The starting design was an antibody Fv set against a mostly helical face of an ArsR family transcriptional regulator from Natronorubrum.

Target sequence: MASIHDNLFTALADPERRQILFDLADEPDSVNIDSPPDTIANGGNERFKRYHVHLPMLDDYGFINWYPNANAIESGPQFDEIMPVLEVLVDHRKTFPATSL

Starting design: VH: EVQLQESGPSLVKPSQTLSLTCSVTGDFNPEDVWSWIRKFPGNKLEYMGYIDYEDDTNYHPSLKSRISITRDTSKNQHYLQLSSVTTEDTATYYCANNPFEYWGEGTLVTVSA VL: DIVLTQSPATLSVTPGDSVSLSCRASQSVGALLHWYQQKSHESPRLLIKYASIRVSGIPSRFSGSGSGTDFTLSINSVETEDFGMYFCQQSDELPLTFGGGTKLEIK

Here is the predicted structure of the unmutated complex.
């Protein structure tokens, strides 16, 4: 299996997965996510990827616990291990080029 | 566990509309997408499209003018309609609740005069 | 549409052999590549998701690797129940697409 850090960088390679992890880093006790915003111009592809790609991947990595029937997520058992990296990225979000995050 | 079963006619004449039903039972995620896939003679698989829990659909571009996927949540059923069929639409049709994990048993539909 | 090219088209082996099946994508799909097995008269069965994650209940002799455009499904010590068709599928872009398949058959 890839290391937790390899999994983290794989997870961070997508804007929606980054946003999910950053939201949890900002509010670690968050337990609900509404449906993701549709990218209306793309005809709902983002909703498909959220529920069939992004949430399952983050759950498999242990970064979230995903409760599909309740439409909810919370930080997972590996979240404390990745939190230090996420905090650095969140704390310095404003210093990145606008297209980076 | 989730179980899916396709039903509908096994023989359809050219120019008619192919109509299939997928019945879903078990402990499924209500926010899943519901997909239709077909397998042609010669083992070629084609993902036809999906409908999601908000009734938004996405269809393969080659089928957009002929395909409709709908659902009835009170019956836990999803429906495929493919209009103006030809013999090239002969295939085994599958429904899938989660295209990564659960598939129906498949139903062979033959388009023949 | 993302084209997935599987090779070889047919692979003839004796039970006990170890084999590798290739899937190449026409553009990067990251890790969003999945593998299915389909035996005669059965529905497809998901084996590997996200290139390398074995689905619960799939024997450990199956493994997946790769990212980007080049992916491999490996079967260590083929058993008689493993013969059949193997398909890769990408979920990076709509429309979702499948590879043409590799037939694993007894030598």
């Amino acid at each position: 299996m890839a290391s937790i850090h390899d999994n983290l960088f794989t997870a961070l390679a997508d804007p929606e997965r980054r946003q999910i992890l950053f939201d949890l880093a900002d509010e670690p006790d968050s337990v609900n996510i509404d449906s993701p915003p549709d990218t209306i111009a793309n005809g709902g592809n983002e909703r498909f990827k959220r529920y069939h790609v992004h949430l399952p991947m983050l759950d498999d990595y242990g970064f979230i616990n995903w409760y599909p029937n309740a439409n909810a997520i919370e930080s997972g058992p590996q979240f404390d291990e990745i939190m230090p990296v996420l905090e650095v990225l969140v704390d310095h979000r404003k210093t990145f080029p606008a297209t980076s995050l | 566990e989730v179980q899916l079963q396709e039903s509908g006619p096994s023989l359809v004449k050219p120019s008619q509309t192919l109509s299939l039903t997928c019945s879903v039972t078990g402990d499924f995620n209500p926010e899943d997408v519901w997909s239709w896939i077909r397998k042609f003679p010669g083992n070629k698989l084609e993902y036809m499209g999906y409908i999601d829990y908000e009734d938004d659909t996405n269809y393969h571009p080659s089928l957009k003018s002929r395909i409709s996927i709908t659902r009835d949540t009170s019956k836990n059923q999803h429906y495929l309609q493919l209009s103006s069929v030809t013999t090239e639409d002969t295939a085994t049709y599958y429904c899938a609740n989660n295209p990564f994990e659960y598939w129906g048993e498949g139903t062979l539909v033959t388009v023949s005069a | 549409d993302i084209v997935l090219t599987q090779s070889p088209a047919t692979l003839s082996v004796t039970p006990g052999d170890s084999v590798s099946l290739s899937c190449r994508a026409s553009q990067s799909v990251g890790a969003l590549l999945h593998w299915y097995q389909q035996k005669s008269h059965e529905s497809p069965r998901l084996l590997i998701k996200y290139a390398s994650i074995r689905v619960s209940g799939i024997p450990s002799r199956f493994s997946g690797s790769g990212s980007g455009t080049d992916f491999t499904l490996s079967i260590n010590s083929v058993e008689t129940e493993d013969f059949g068709m193997y398909f890769c599928q990408q979920s990076d872009e709509l429309p979702l697409t499948f590879g043409g398949g590799t037939k694993l058959e007894i030598k």

All structures, and all verdicts on whether a substitution helped or hurt binding, were computed rather than measured. Residues are numbered sequentially along each chain, not by an antibody scheme.

VH Val33, VH Tyr50 and VL Leu96 gathered around target Phe48, while VH Val33, Asn98 and Phe100 met target His52. Salt bridges joined VH Asp52 and Asp56 to target Arg47, VL Asp92 to target Lys49, and VL Lys49 to target Asp60. Each candidate was built on the running best, initially this design, and compared with it.

The first candidate combined VH Val33Lys and VL Tyr50Asn. The valine, in CDR-H1, lay against target Phe48 and His52, its backbone hydrogen-bonded to the histidine. The tyrosine, in CDR-L2, covered target Pro56 and Met57 and hydrogen-bonded to the backbone of target Val53. The pair was computed to be unfavorable, and no reliable pose emerged. A charge beside Phe48, the loss of the tyrosine ring, or both may have been responsible.

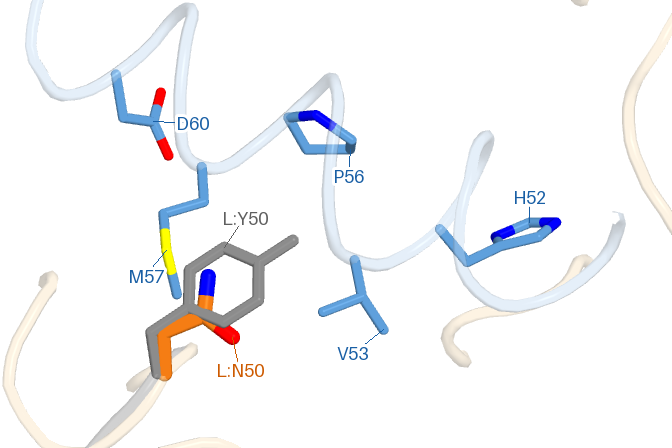
VL Tyr50Asn is overlaid on the earlier pose near target Val53, Pro56 and Met57, with the old side chain gray, the new one orange and target residues blue. In every panel, a dashed line is a polar contact in that particular model; the text follows the consensus of the predictions, so the two can differ.

Next came VH Pro99Gly in CDR-H3 and VL Leu32Phe in CDR-L1. The proline had grazed target His52, and the leucine had rested on target Val53. Predicted affinity was lower. The complex could not be modelled with confidence, but glycine can loosen a loop, and phenylalanine needs more room than leucine.

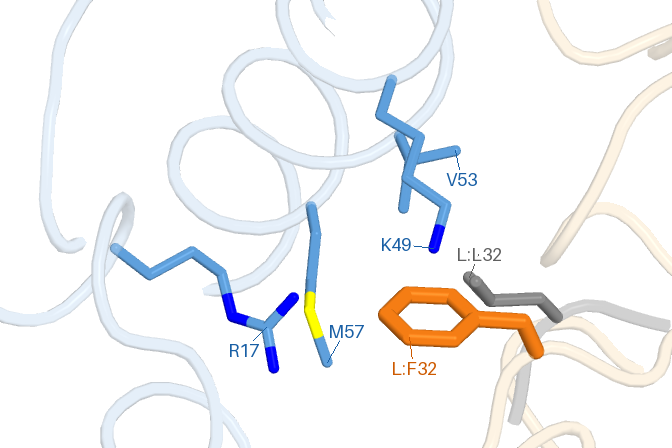
VL Leu32Phe is shown with target Lys49, Val53 and Met57.

VH Tyr53Val replaced a CDR-H2 ring lying against target Arg47 and Tyr51, while VL Leu96Asn replaced a CDR-L3 contact with target Phe48. This candidate was predicted to be deleterious, and its placement was uncertain. Both substitutions reduced the nonpolar surface available to an aromatic target residue, so either could have contributed.

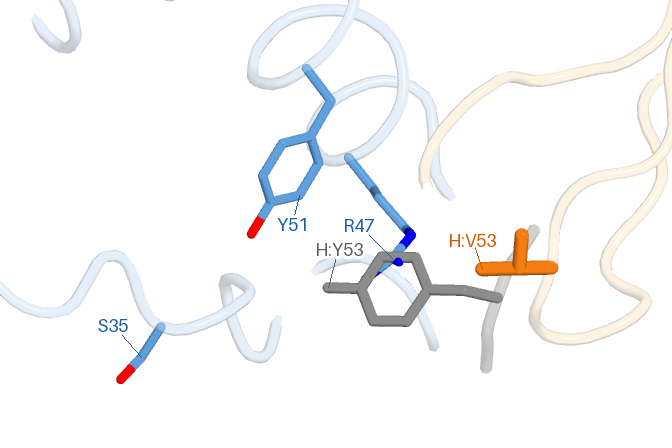
VH Tyr53Val appears beside target Arg47 and Tyr51.

In another candidate, VH Glu31Asp accompanied VL Leu94Asn. The CDR-H1 glutamate had only brushed target Tyr51 and Asn71, and the CDR-L3 leucine had leaned on target Asn45. Together they were expected to reduce affinity. With no dependable pose, contacts could not explain the result.

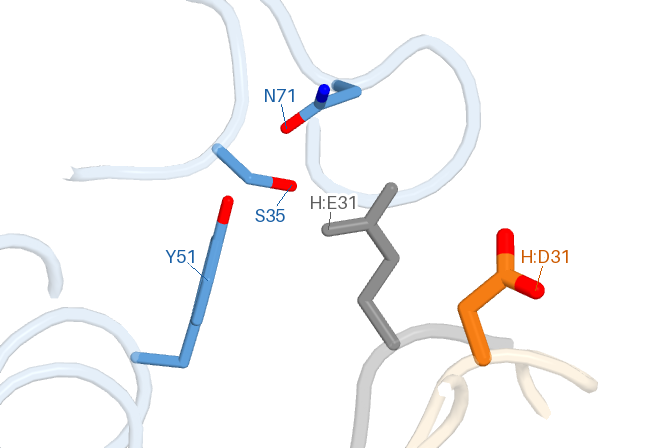
VH Glu31Asp is superimposed on the earlier pose near target Tyr51 and Asn71.

VH Asn29Ile and VL Leu94Ser altered a CDR-H1 contact with target Pro68 and, again, the contact with target Asn45. The combination was computed to be unfavorable, and its binding geometry was unresolved. Both candidates that made VL Leu94 polar had lost ground, hinting that its nonpolar bulk mattered, although neither tested it alone.

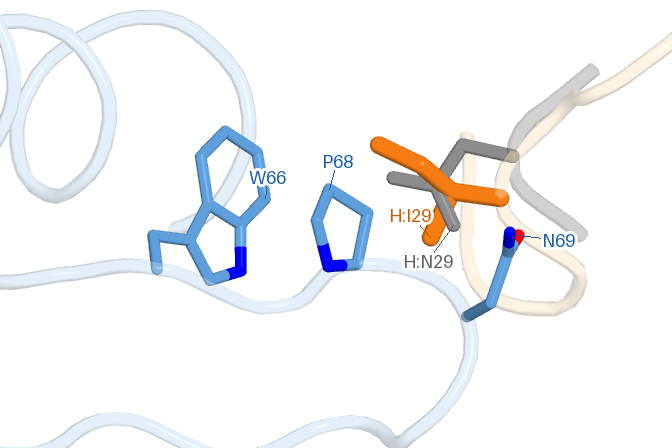
VH Asn29Ile is drawn with target Trp66, Pro68 and Asn69.

VH Phe28Ile was then paired with VH Tyr53Glu. The CDR-H1 phenylalanine had scarcely reached target Asn69, whereas the tyrosine had pressed against target Arg47 and Tyr51. Predicted affinity fell below that of the running best. No trustworthy contacts were available to separate the two effects.

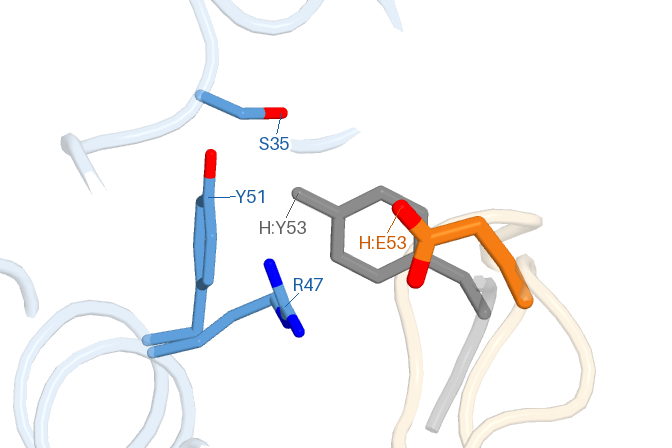
VH Tyr53Glu is laid onto the earlier pose beside target Arg47 and Tyr51.

VH Tyr53Glu was also tried alone, exchanging the ring on target Arg47 and Tyr51 for a carboxylate. It was predicted to be deleterious and gave no settled pose. An acid near arginine can look attractive, but VH Asp52 and Asp56 already paired with that residue. The ring's broad packing surface was probably worth more than another negative charge, which would also fit the valine result.

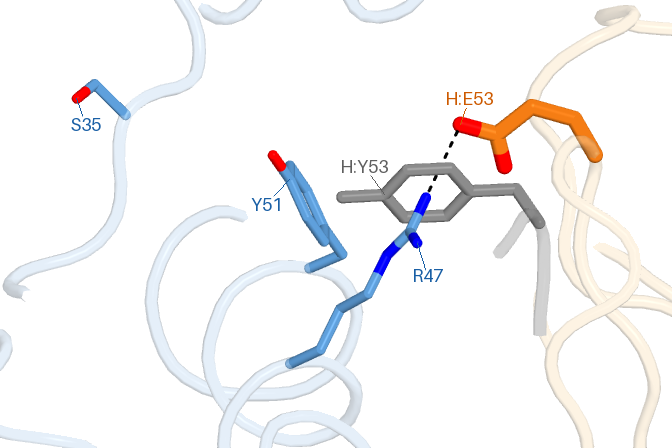
VH Tyr53Glu is shown among target Ser35, Arg47 and Tyr51.

The following candidate carried VH Phe28His, at the marginal contact with target Asn69, and VH Val33Asp, at the contact with target Phe48 and His52. These substitutions were expected to reduce affinity. Although the pose was uncertain, one plausible cost was stripping water from an aspartate to place it against a phenyl ring.

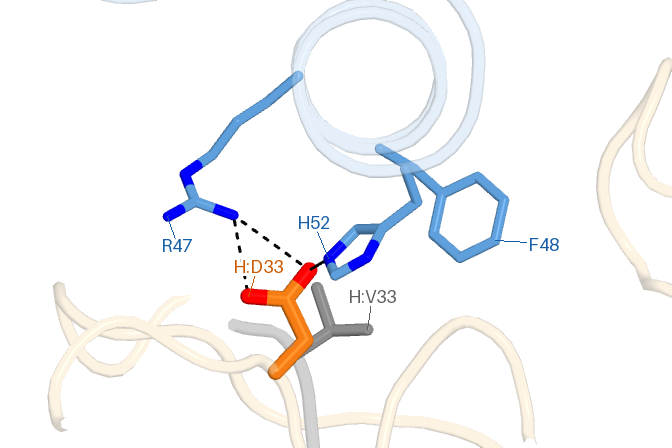
VH Val33Asp appears with target Arg47, Phe48 and His52.

VH Val33Asp returned alongside VH Asn29Leu, changing the valine on target Phe48 and His52 and the asparagine on target Pro68. Predicted affinity was again lower, with no clear docking arrangement. Every candidate with a charge at VH position 33 had fared worse, whichever the sign. That suggested a nonpolar site, though each had carried a second substitution.

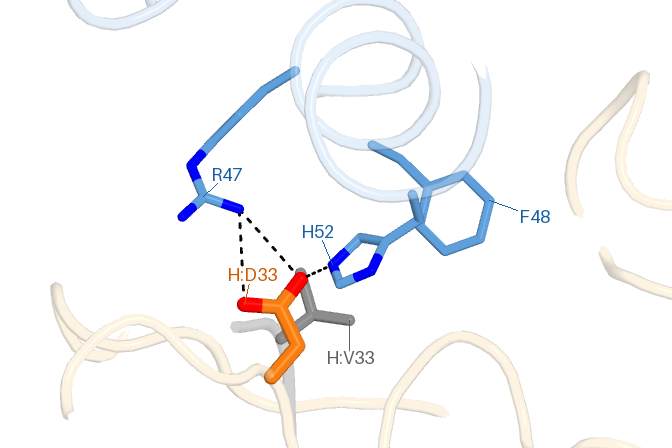
Target Arg47, Phe48 and His52 are drawn around VH Val33Asp.

VH Glu31Ser and VL Lys49Asn each removed a charge. The glutamate had skimmed target Tyr51 and Asn71, while the framework lysine had lain against target Asp60 in a salt bridge. The result was computed to be unfavorable. New contacts could not be assigned, but losing the salt bridge was a reasonable suspect.

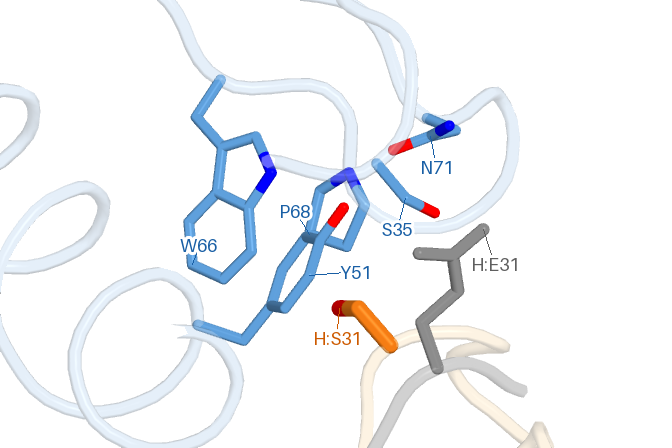
VH Glu31Ser is overlaid on the earlier pose near target Tyr51, Trp66 and Asn71.

VL Leu32Phe, now by itself, enlarged the side chain resting on target Val53. It was predicted to be deleterious, so the starting design remained the running best. No firm pose was obtained, but a rigid ring perhaps fitted this spot less well than a branched aliphatic chain. This substitution could also have accounted for the earlier result with VH Pro99Gly, leaving the glycine's effect unknown.

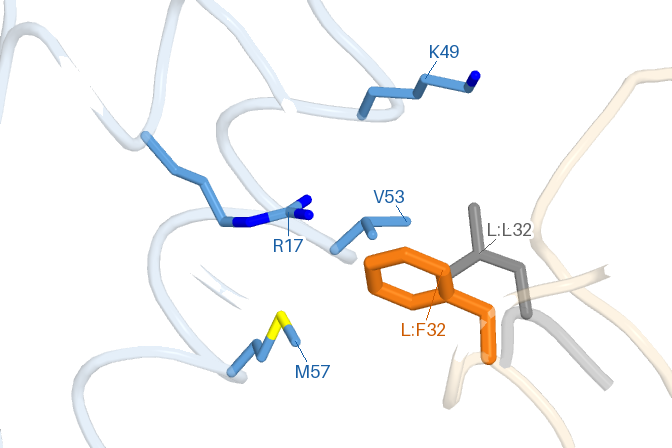
VL Leu32Phe is seen near target Arg17, Lys49, Val53 and Met57.

VH Glu31Lys reversed the charge at the fringe of target Tyr51 and Asn71, and VH Tyr53Phe removed the hydroxyl from the ring on target Arg47 and Tyr51. Predicted affinity was much higher, and this candidate became the running best. VH Lys31 lay against target Tyr51 and Trp66, VH Phe53 kept the tyrosine's partners, and VH Pro30 gained a contact with target Pro68. Lysine's long hydrocarbon stem and positive tip generally suit aromatic rings, which may explain its new contacts. Phenylalanine, unlike valine or glutamate, preserved the flat surface at VH position 53. Neither substitution was tested alone, so the credit could not be divided.

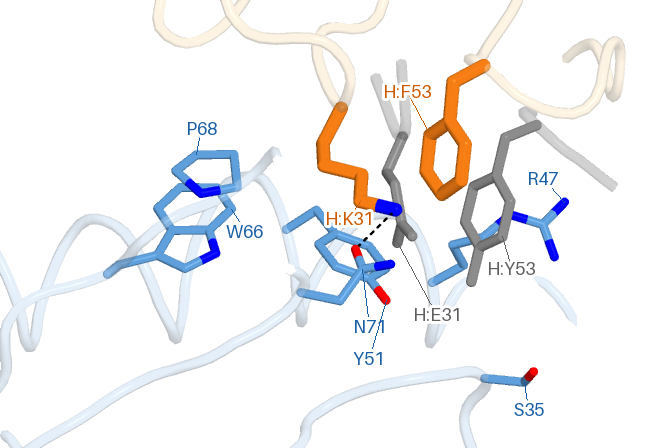
VH Glu31Lys and VH Tyr53Phe are shown with target Arg47, Tyr51, Trp66 and Pro68.

On that background, VH Asp52Tyr was combined with VH Asn98Leu. The CDR-H2 aspartate had formed a salt bridge with target Arg47, and the CDR-H3 asparagine by now touched target His52 only lightly. The pair was computed to be strongly unfavorable and was dropped. It yielded no credible pose. Trading a charge partner of Arg47 for a bulky ring may have been costly, as may losing a polar group beside His52.

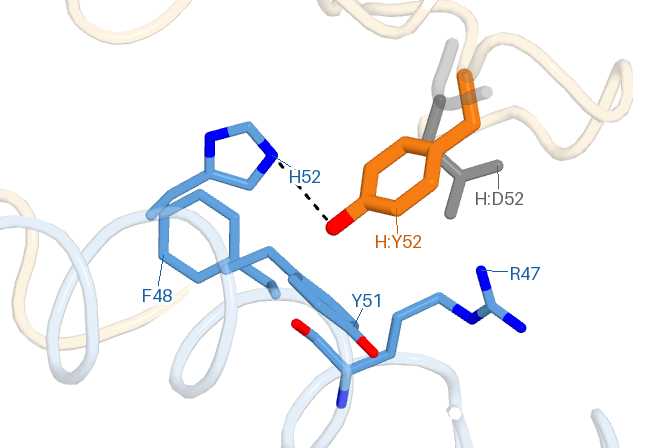
VH Asp52Tyr appears near target Arg47, Phe48, Tyr51 and His52.

VH Val33Phe came with VL Arg54Leu. In the running best, the valine contacted target Phe48, and the CDR-L2 arginine just reached target Met1. The substitutions were expected to enhance affinity, and both were carried forward. VH Phe33 spanned target Arg47 and Phe48, while VL Leu54 made no persistent target contact. A larger nonpolar surface at VH position 33 was a plausible explanation, consistent with the poor showing of charges there, but a contribution from removing the arginine could not be excluded.

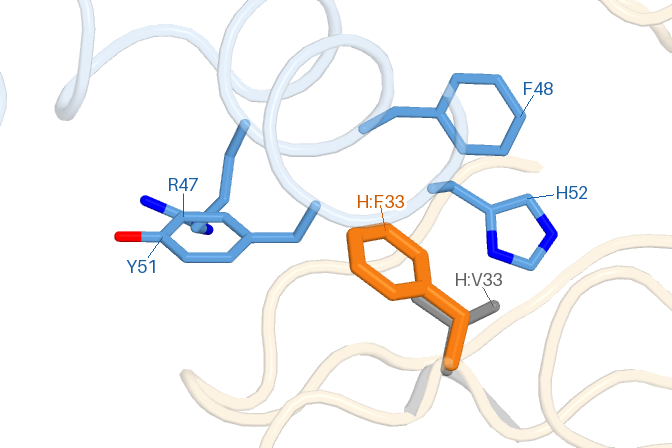
VH Val33Phe is drawn beside target Arg47, Phe48 and His52.

VL Ile53His changed a single CDR-L2 residue that sat against target Tyr61. It was predicted to be beneficial and was kept. The histidine contacted both target Asp60 and Tyr61. Elsewhere, VL Tyr50 gained packing against target Tyr61 and VH Asn98 against target His52, while VL Lys49 lost its packing against target Asp60 but retained the salt bridge. A ring that is both polar and aromatic probably suited the neighboring acid and tyrosine better than isoleucine did.

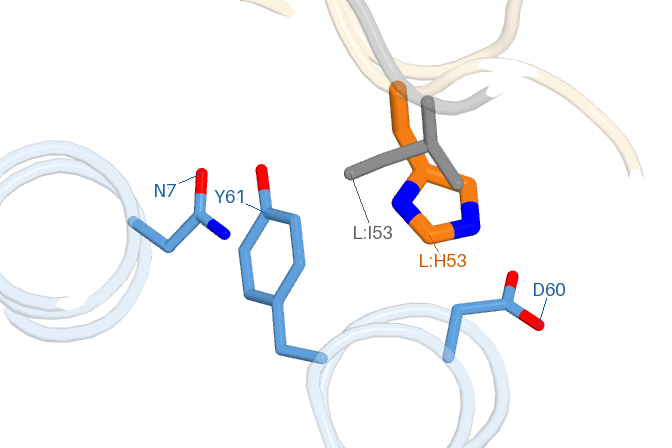
VL Ile53His is shown with target Asn7, Asp60 and Tyr61.

That candidate was the best overall, with far higher predicted affinity than the starting design. It carried VH Glu31Lys, Val33Phe and Tyr53Phe together with VL Arg54Leu and Ile53His.

Final design: VH: EVQLQESGPSLVKPSQTLSLTCSVTGDFNPKDFWSWIRKFPGNKLEYMGYIDFEDDTNYHPSLKSRISITRDTSKNQHYLQLSSVTTEDTATYYCANNPFEYWGEGTLVTVSA VL: DIVLTQSPATLSVTPGDSVSLSCRASQSVGALLHWYQQKSHESPRLLIKYASHLVSGIPSRFSGSGSGTDFTLSINSVETEDFGMYFCQQSDELPLTFGGGTKLEIK

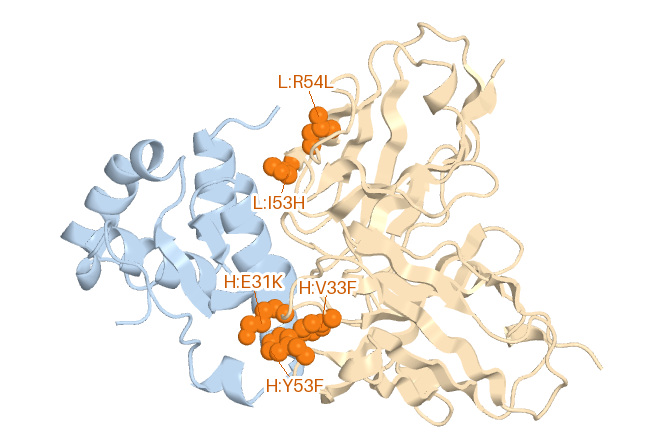
The whole final complex is shown with the target pale blue, the binder pale orange and the side chains that differ from the start as orange spheres.

For this target, the predictions favored aromatic and nonpolar packing around its Arg47, Phe48, Tyr51 and His52. Phenylalanines at VH positions 33, 53 and 100 supplied it, along with VH Tyr50 and leucines at VL positions 94 and 96, and VH Asn98 added a hydrogen bond to target His52. Around this center, they favored lysine at VH position 31 against target Tyr51 and Trp66, leucine at VL position 32 against target Val53, and polar rings at VL positions 50 and 53 against target Asp60 and Tyr61. The best design also kept its charge pairs: VH Asp52 and Asp56 with target Arg47, VL Asp92 with target Lys49, and VL Lys49 with target Asp60.

The clearest things to avoid, each predicted to be deleterious on its own, were glutamate at VH position 53 and phenylalanine at VL position 32. Paired substitutions argued more tentatively against a charge at VH position 33, small polar replacements for VL Tyr50, Leu94 or Leu96, and giving up the salt bridges made by VH Asp52 and VL Lys49.